Point mutations in a minibinder against a DUF503 domain-containing protein

The surface covered by the binder was a largely hydrophobic face of β-strands, bordered by a helix and short loops, on the DUF503 domain-containing protein of Candidatus Glassbacteria. The 94-residue minibinder lay against this face with its first and third helices.

Target sequence: MVIGVCTFDLYLAGIHSLKAKRGVLKRLKARIISKFNVSVAEVGAQDSWQRSRLAVAVVSNEQRFANQVLSKVSELVVSNGEVALIDQEMTFF

Starting binder sequence: GKEVELILKQNEQLLKILEVLMRRFGKSDDEFKRAYRRKKDEVREYRSRFDSSSDSDDDDDDDDDDFFDELDDFLRRFFTQLFRFLRRYKRASS

In silico complex, binder last:
Amino acid sequence: MVIGVCTFDLYLAGIHSLKAKRGVLKRLKARIISKFNVSVAEVGAQDSWQRSRLAVAVVSNEQRFANQVLSKVSELVVSNGEVALIDQEMTFF
Amino acid sequence: GKEVELILKQNEQLLKILEVLMRRFGKSDDEFKRAYRRKKDEVREYRSRFDSSSDSDDDDDDDDDDFFDELDDFLRRFFTQLFRFLRRYKRASS
């Protein structure tokens, strides 16, 4: 079994409340989990309305498959339009 | 509903990840072993609660929203705890 984890440091331009941030993140997370068998949660920057750190995790028998899934998640995040990707880190265990 | 089921599936995947970590790194970590056993029981209980409540054709949306919020909060806390363990073992494995 291989564990793949990708963290996304996000900037949410034009967000002026925690409520608006939650809405943006809820839509992004819903889109991710609707397309991929992954787990998603905000793991940092919960107190900031313009920043978020999301973590996405996948478990697979094949590292190649886990890498492909996380790469497609990254493409979805970049194309979202409501967030800007500051940094990402992909790790396998 | 469907939203709740998706969160349950995420919880179950995180439990599988935690099991893998326990097998590789958790033999001498009592905090980790206790966390694994507790999360295993909690994940199974949430699945059981969902399965038994889904047999009812209950139109009360407030109950579904409350359960969803409870599961969402649990998922966030579970993933955050798991992430701390992953970082610890990343250092040990490099």

All structures and effects on binding described here were computed by a predictive model, and none was measured in the laboratory. Each step made one mutation in the reference, meaning the best design up to that point, which was initially the starting sequence.

Step 1. R87P replaced a helix 3 arginine that lay near the like charge of target R53. The mutant was predicted to bind less avidly than the reference and was discarded. Proline made no lasting contact with the target, and the hydrogen bonds of binder Q10 and Q13 around target S39 were rearranged. Lacking a backbone amide hydrogen, proline probably disturbed the helix.

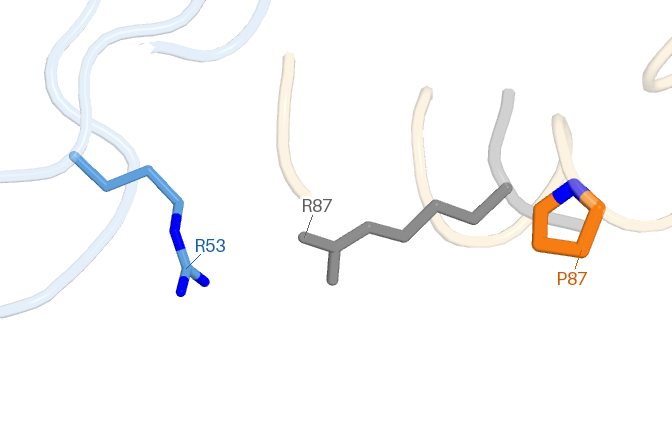
R87P beside target R53, with the old side chain in gray, the new one in orange and the target's residues in blue. Throughout, dashed lines are the polar contacts of just the one model drawn; some don't hold up in repeat predictions, and the text doesn't count them.

Step 2. K90F exchanged a helix 3 lysine that formed a salt bridge with target E89 and rested against target T91 and F93. If tested, this mutant would be expected to come out behind the reference, and it was not kept. Phenylalanine retained only the contact with F93. A new salt bridge between binder D72 and target K29 apparently did not make up for the lysine's lost interactions.

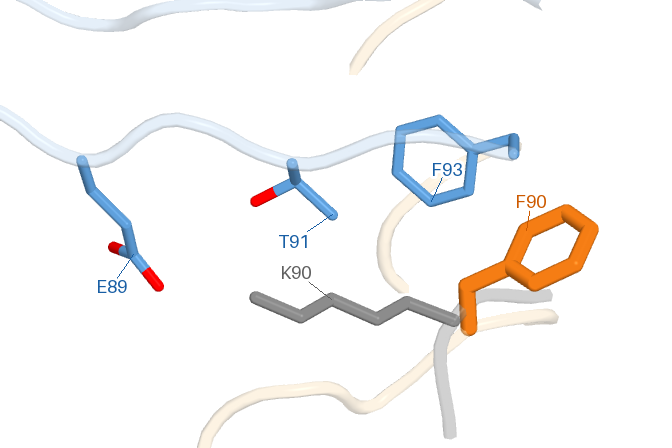
K90F with target E89, T91 and F93.

Step 3. R87S put serine in place of the arginine near target R53. Were the binder to take on this mutation, the predicted result would be essentially no change in binding, so the reference stood. Serine had no stable partner on the target. The neighbouring positive charges therefore seemed to cost little, and the penalty in step 1 more likely came from proline itself than from losing arginine.

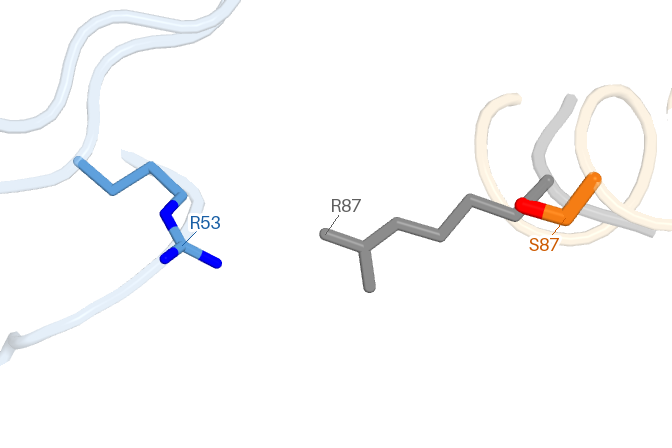
R87S beside target R53.

Step 4. R76H altered a helix 3 arginine that only grazed target A41. Predicted affinity stood below that of the reference, and arginine was retained. Histidine lay against target V43 and hydrogen-bonded to target Q46 and the E42 backbone. On helix 1, however, Q10 and Q13 lost their hydrogen bonds to target S39, so the local gains may have come at the expense of the other helix's fit.

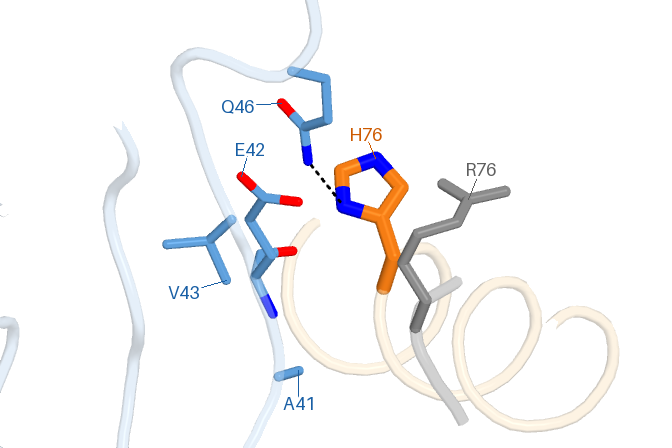
R76H with target A41, E42, V43 and Q46.

Step 5. F79M changed a helix 3 phenylalanine seated on the target strands, over S39, V40, A41, A55, V56 and A57. The mutant was predicted to bind more avidly than the reference and took its place. Methionine covered nearly the same patch, giving up V56 and reaching target V43. Its flexible, unbranched side chain probably followed this surface of small residues more easily than a rigid ring did.

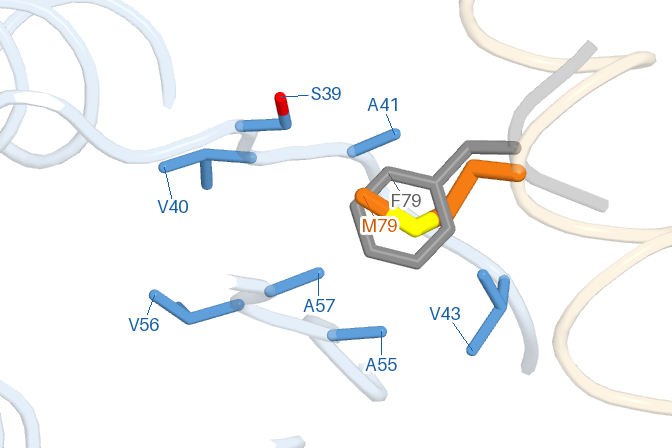
F79M with target S39, V40, A41, V43, A55, V56 and A57.

Step 6. R24L removed a helix 1 arginine that hydrogen-bonded to the backbone of M1 and F93, the target's first and last residues. In a test, the mutant would be expected to fall far behind the reference, and it was dropped. Leucine found no consistent contact, while binder Q13 lost its hold on target V59 and binder K90 its salt bridge. The arginine appeared to anchor the binder where the target's ends met, a role that a shorter, nonpolar side chain could not fill.

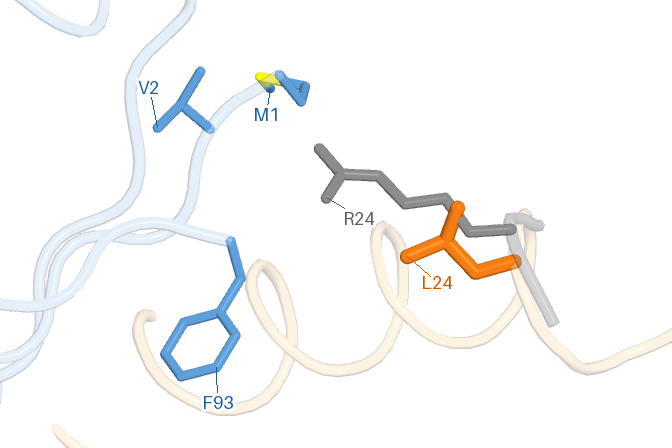
R24L with target M1, V2 and F93.

Step 7. Y89I replaced a helix 3 tyrosine that had no persistent contact with the target. The modelled result was an improvement in binding, and the design carrying both F79M and Y89I became the reference. Isoleucine settled against target F93, which binder L86 also touched. The compact aliphatic side chain probably extended the hydrophobic cover of that ring in a way that tyrosine had not.

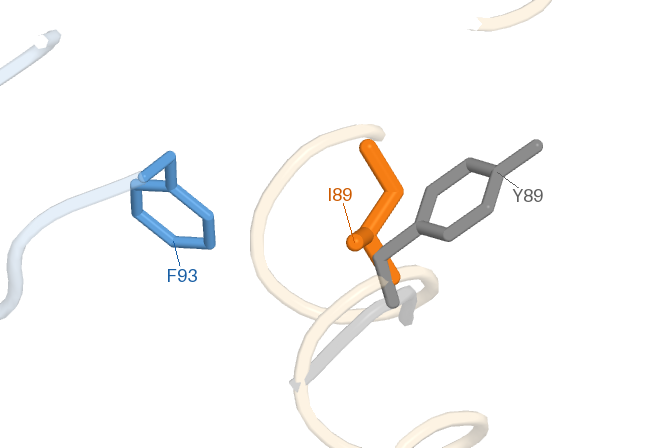
Y89I beside target F93.

Step 8. D64L changed a helix 3 aspartate that did not regularly touch the target. Computed affinity stood far below that of the reference, which was kept. Leucine did not engage the target either, and although some distant interactions shifted, the contacts did not explain so large a loss. An effect on the binder's own fold was one possibility.

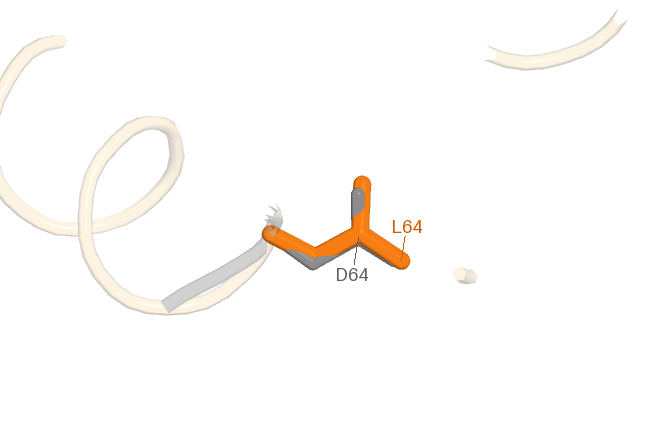
D64L, with the old binder laid onto the new pose and no target residue near enough to draw.

Step 9. Q10I replaced a helix 1 glutamine that lay against target S39, shared a backbone hydrogen bond with it, and also bonded to the backbone of target V40. The mutant was predicted to bind far less avidly than the reference and was set aside. Isoleucine touched target I33 and S39 but formed no hydrogen bonds, and binder Q13 lost its bonds to target S39 and V59. The strand backbone here probably needed a polar partner.

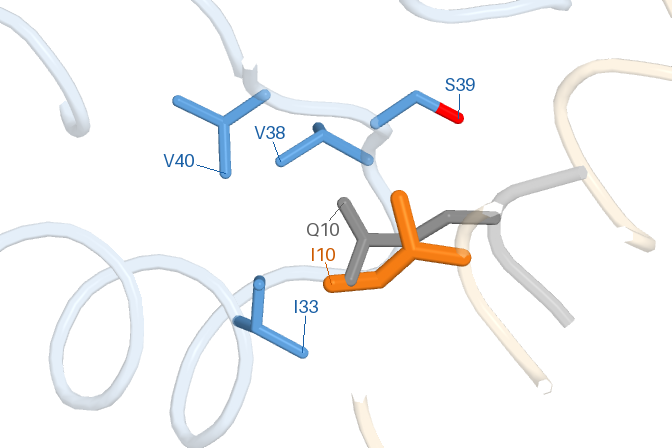
Q10I with target I33, V38, S39 and V40.

Step 10. T80L altered a helix 3 threonine in marginal contact with target E42 and V43. If tested, it would be expected to come out about level with the reference, and it was not adopted. Leucine packed against V43, but binder F83 lost its own contact with that valine. One hydrophobic contact seemed simply to have replaced another.

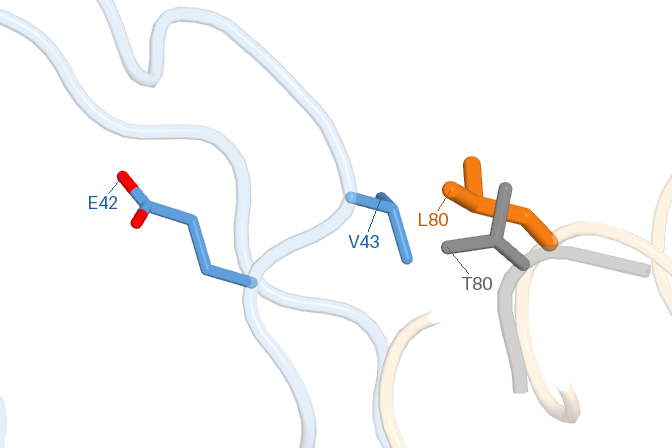
T80L with target E42 and V43.

Step 11. R24E reversed the charge of the arginine that bonded to the backbone of target M1 and F93. Were the binder to take on this mutation, the predicted result would be a large loss of binding, so arginine stayed. Glutamate made no lasting contact, and binder Q13 again parted from target V59. Glutamate cannot donate hydrogen bonds to backbone oxygens, and together with R24L this suggested that the position called for a long, positively charged donor.

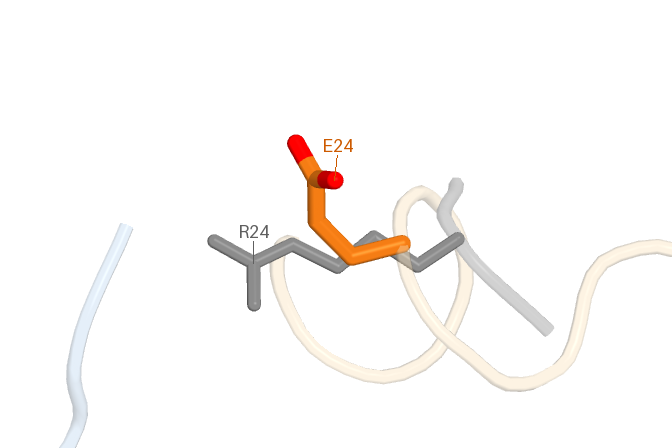
R24E, with the old binder laid onto the new pose and no target residue close enough to show.

Step 12. I17L exchanged a helix 1 isoleucine, which rested on target I3 and V59, for its isomer. Predicted affinity stood far below that of the reference, and the mutation was discarded. Leucine touched the same residues, but binder Q13 and K16 no longer packed against V59. Moving the side-chain branch may have changed how the helix sat there, although the contact changes were modest for a loss of this size.

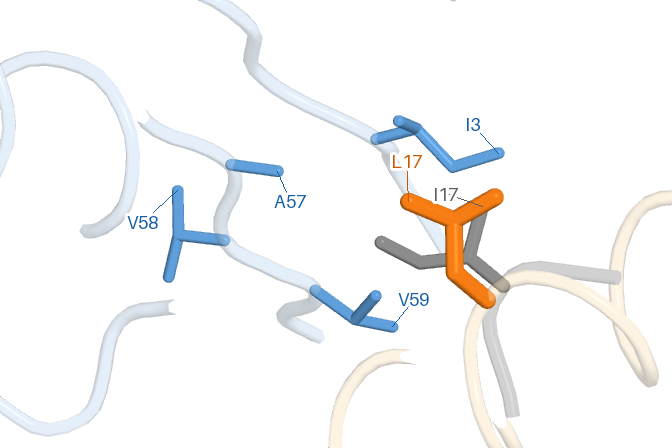
I17L with target I3, A57, V58 and V59.

Step 13. L86Y enlarged a helix 3 leucine that lay against target F93. The mutant was predicted to bind far less avidly than the reference and was not retained. Tyrosine kept the F93 contact, reached target V5 and T91, and hydrogen-bonded to T91. These added contacts did not account for the outcome, but the ring may have been too bulky or too polar for the space between helix and sheet.

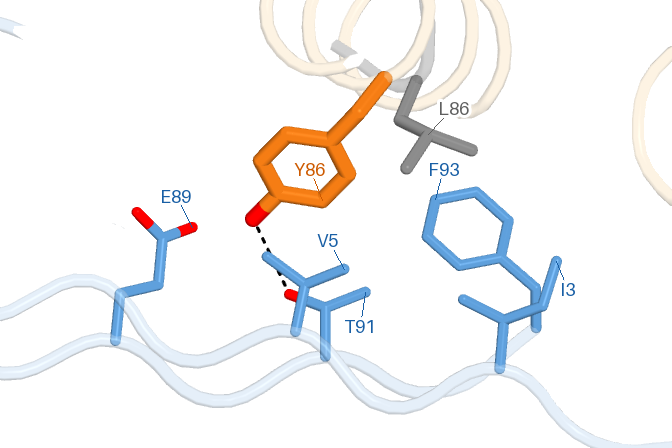
L86Y with target I3, V5, E89, T91 and F93.

Step 14. Q10L substituted leucine for the glutamine that hydrogen-bonded to target S39 and V40. In a test, it would be expected to finish far behind the reference, which remained in place. Leucine contacted target I33, S39 and V40 and preserved the backbone bond with S39, but the bond to V40 disappeared, as did those from binder Q13 to target S39 and V59. As with isoleucine, extra nonpolar contact apparently could not replace the glutamine amide.

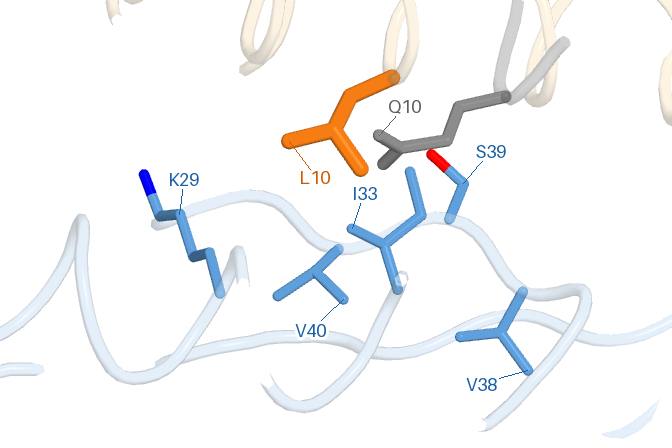
Q10L with target K29, I33, V38, S39 and V40.

Step 15. L75Y replaced a helix 3 leucine that only brushed target V40 and A41. The computed result was a large loss of binding, and leucine was kept. Tyrosine pressed against both residues and hydrogen-bonded to the V40 backbone, while binder Q10 lost its packing against target S39 and binder Q13 separated from target V59. The larger side chain probably crowded the strand that helix 1 already occupied.

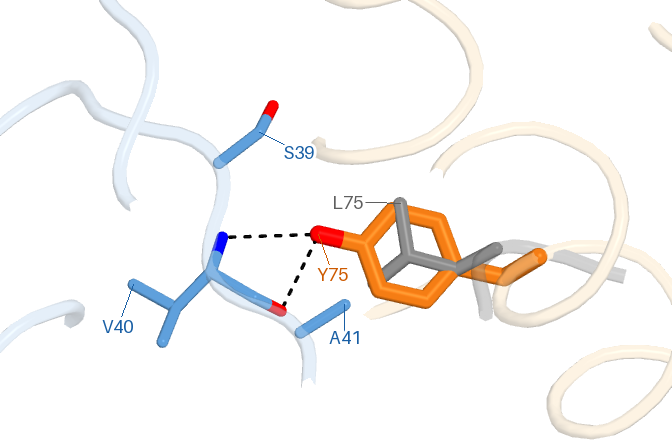
L75Y with target S39, V40 and A41.

Step 16. L86D put aspartate in place of the helix 3 leucine resting on target F93. Predicted affinity stood far below that of the reference, and the mutation was not carried forward. The complex could not be modelled reliably, so no contacts could be assigned to the aspartate. Placing a short, charged side chain against a hydrophobic patch was a plausible cause of the loss.

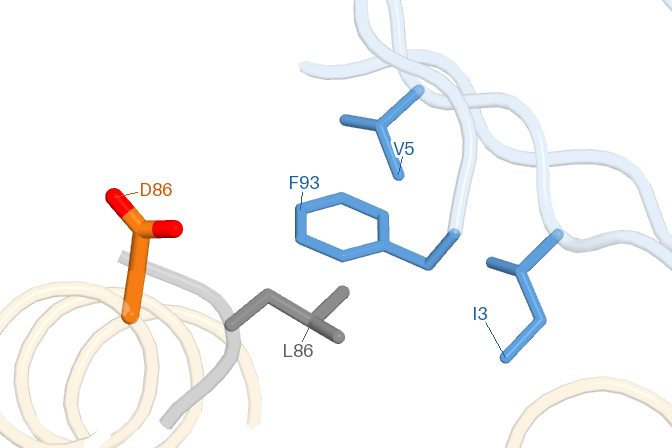
L86D, with the variant laid onto the earlier design's pose, beside target I3, V5 and F93.

The best design overall was the reference established in step 7, which carried F79M and Y89I. It was predicted to bind far better than the starting design, and its interface was modelled with confidence.

Final binder sequence: GKEVELILKQNEQLLKILEVLMRRFGKSDDEFKRAYRRKKDEVREYRSRFDSSSDSDDDDDDDDDDFFDELDDFLRRFMTQLFRFLRRIKRASS

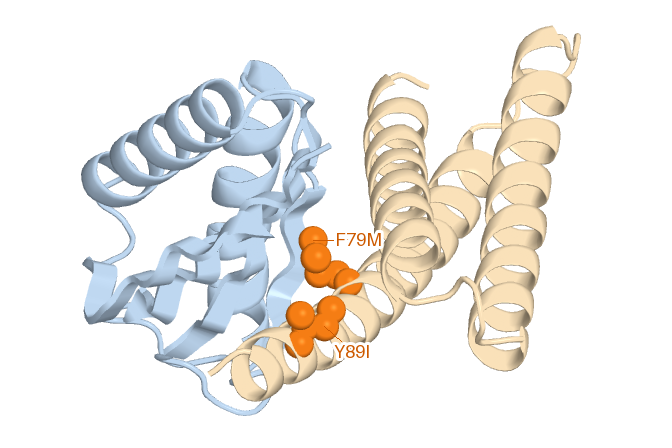
The whole final complex, with the target in pale blue, the binder in pale orange and the side chains changed by F79M and Y89I as orange spheres.

On helix 1, the predictions favored polar anchors on either side of a hydrophobic centre. Glutamine at position 10 bonded to the target strand at S39 and V40, arginine at 24 held the target's termini, and isoleucine at 17 suited target I3 and V59 far better than leucine did. Binder V20 and L21 added nonpolar contact with I3, and binder Q13 bonded to target N37, S39 and V59. These three were never mutated, but Q13 lost contact with V59 in many of the mutants predicted to bind more weakly.

On helix 3, the predictions favored medium-sized nonpolar side chains over aromatic ones: methionine at 79 over the strands, leucine at 75 beside them, and leucine at 86 with isoleucine at 89 against target F93. Lysine at 90, paired with target E89, was preferred to phenylalanine, whereas position 80 tolerated leucine and position 87 serine. The changes to avoid were the removal of the polar anchors, proline at 87, histidine at 76, tyrosine at 75 or 86, aspartate at 86 and, for unclear reasons, leucine at 64. Additional contacts at a mutated position did not in themselves improve predicted binding, particularly when they came with a disturbance of helix 1.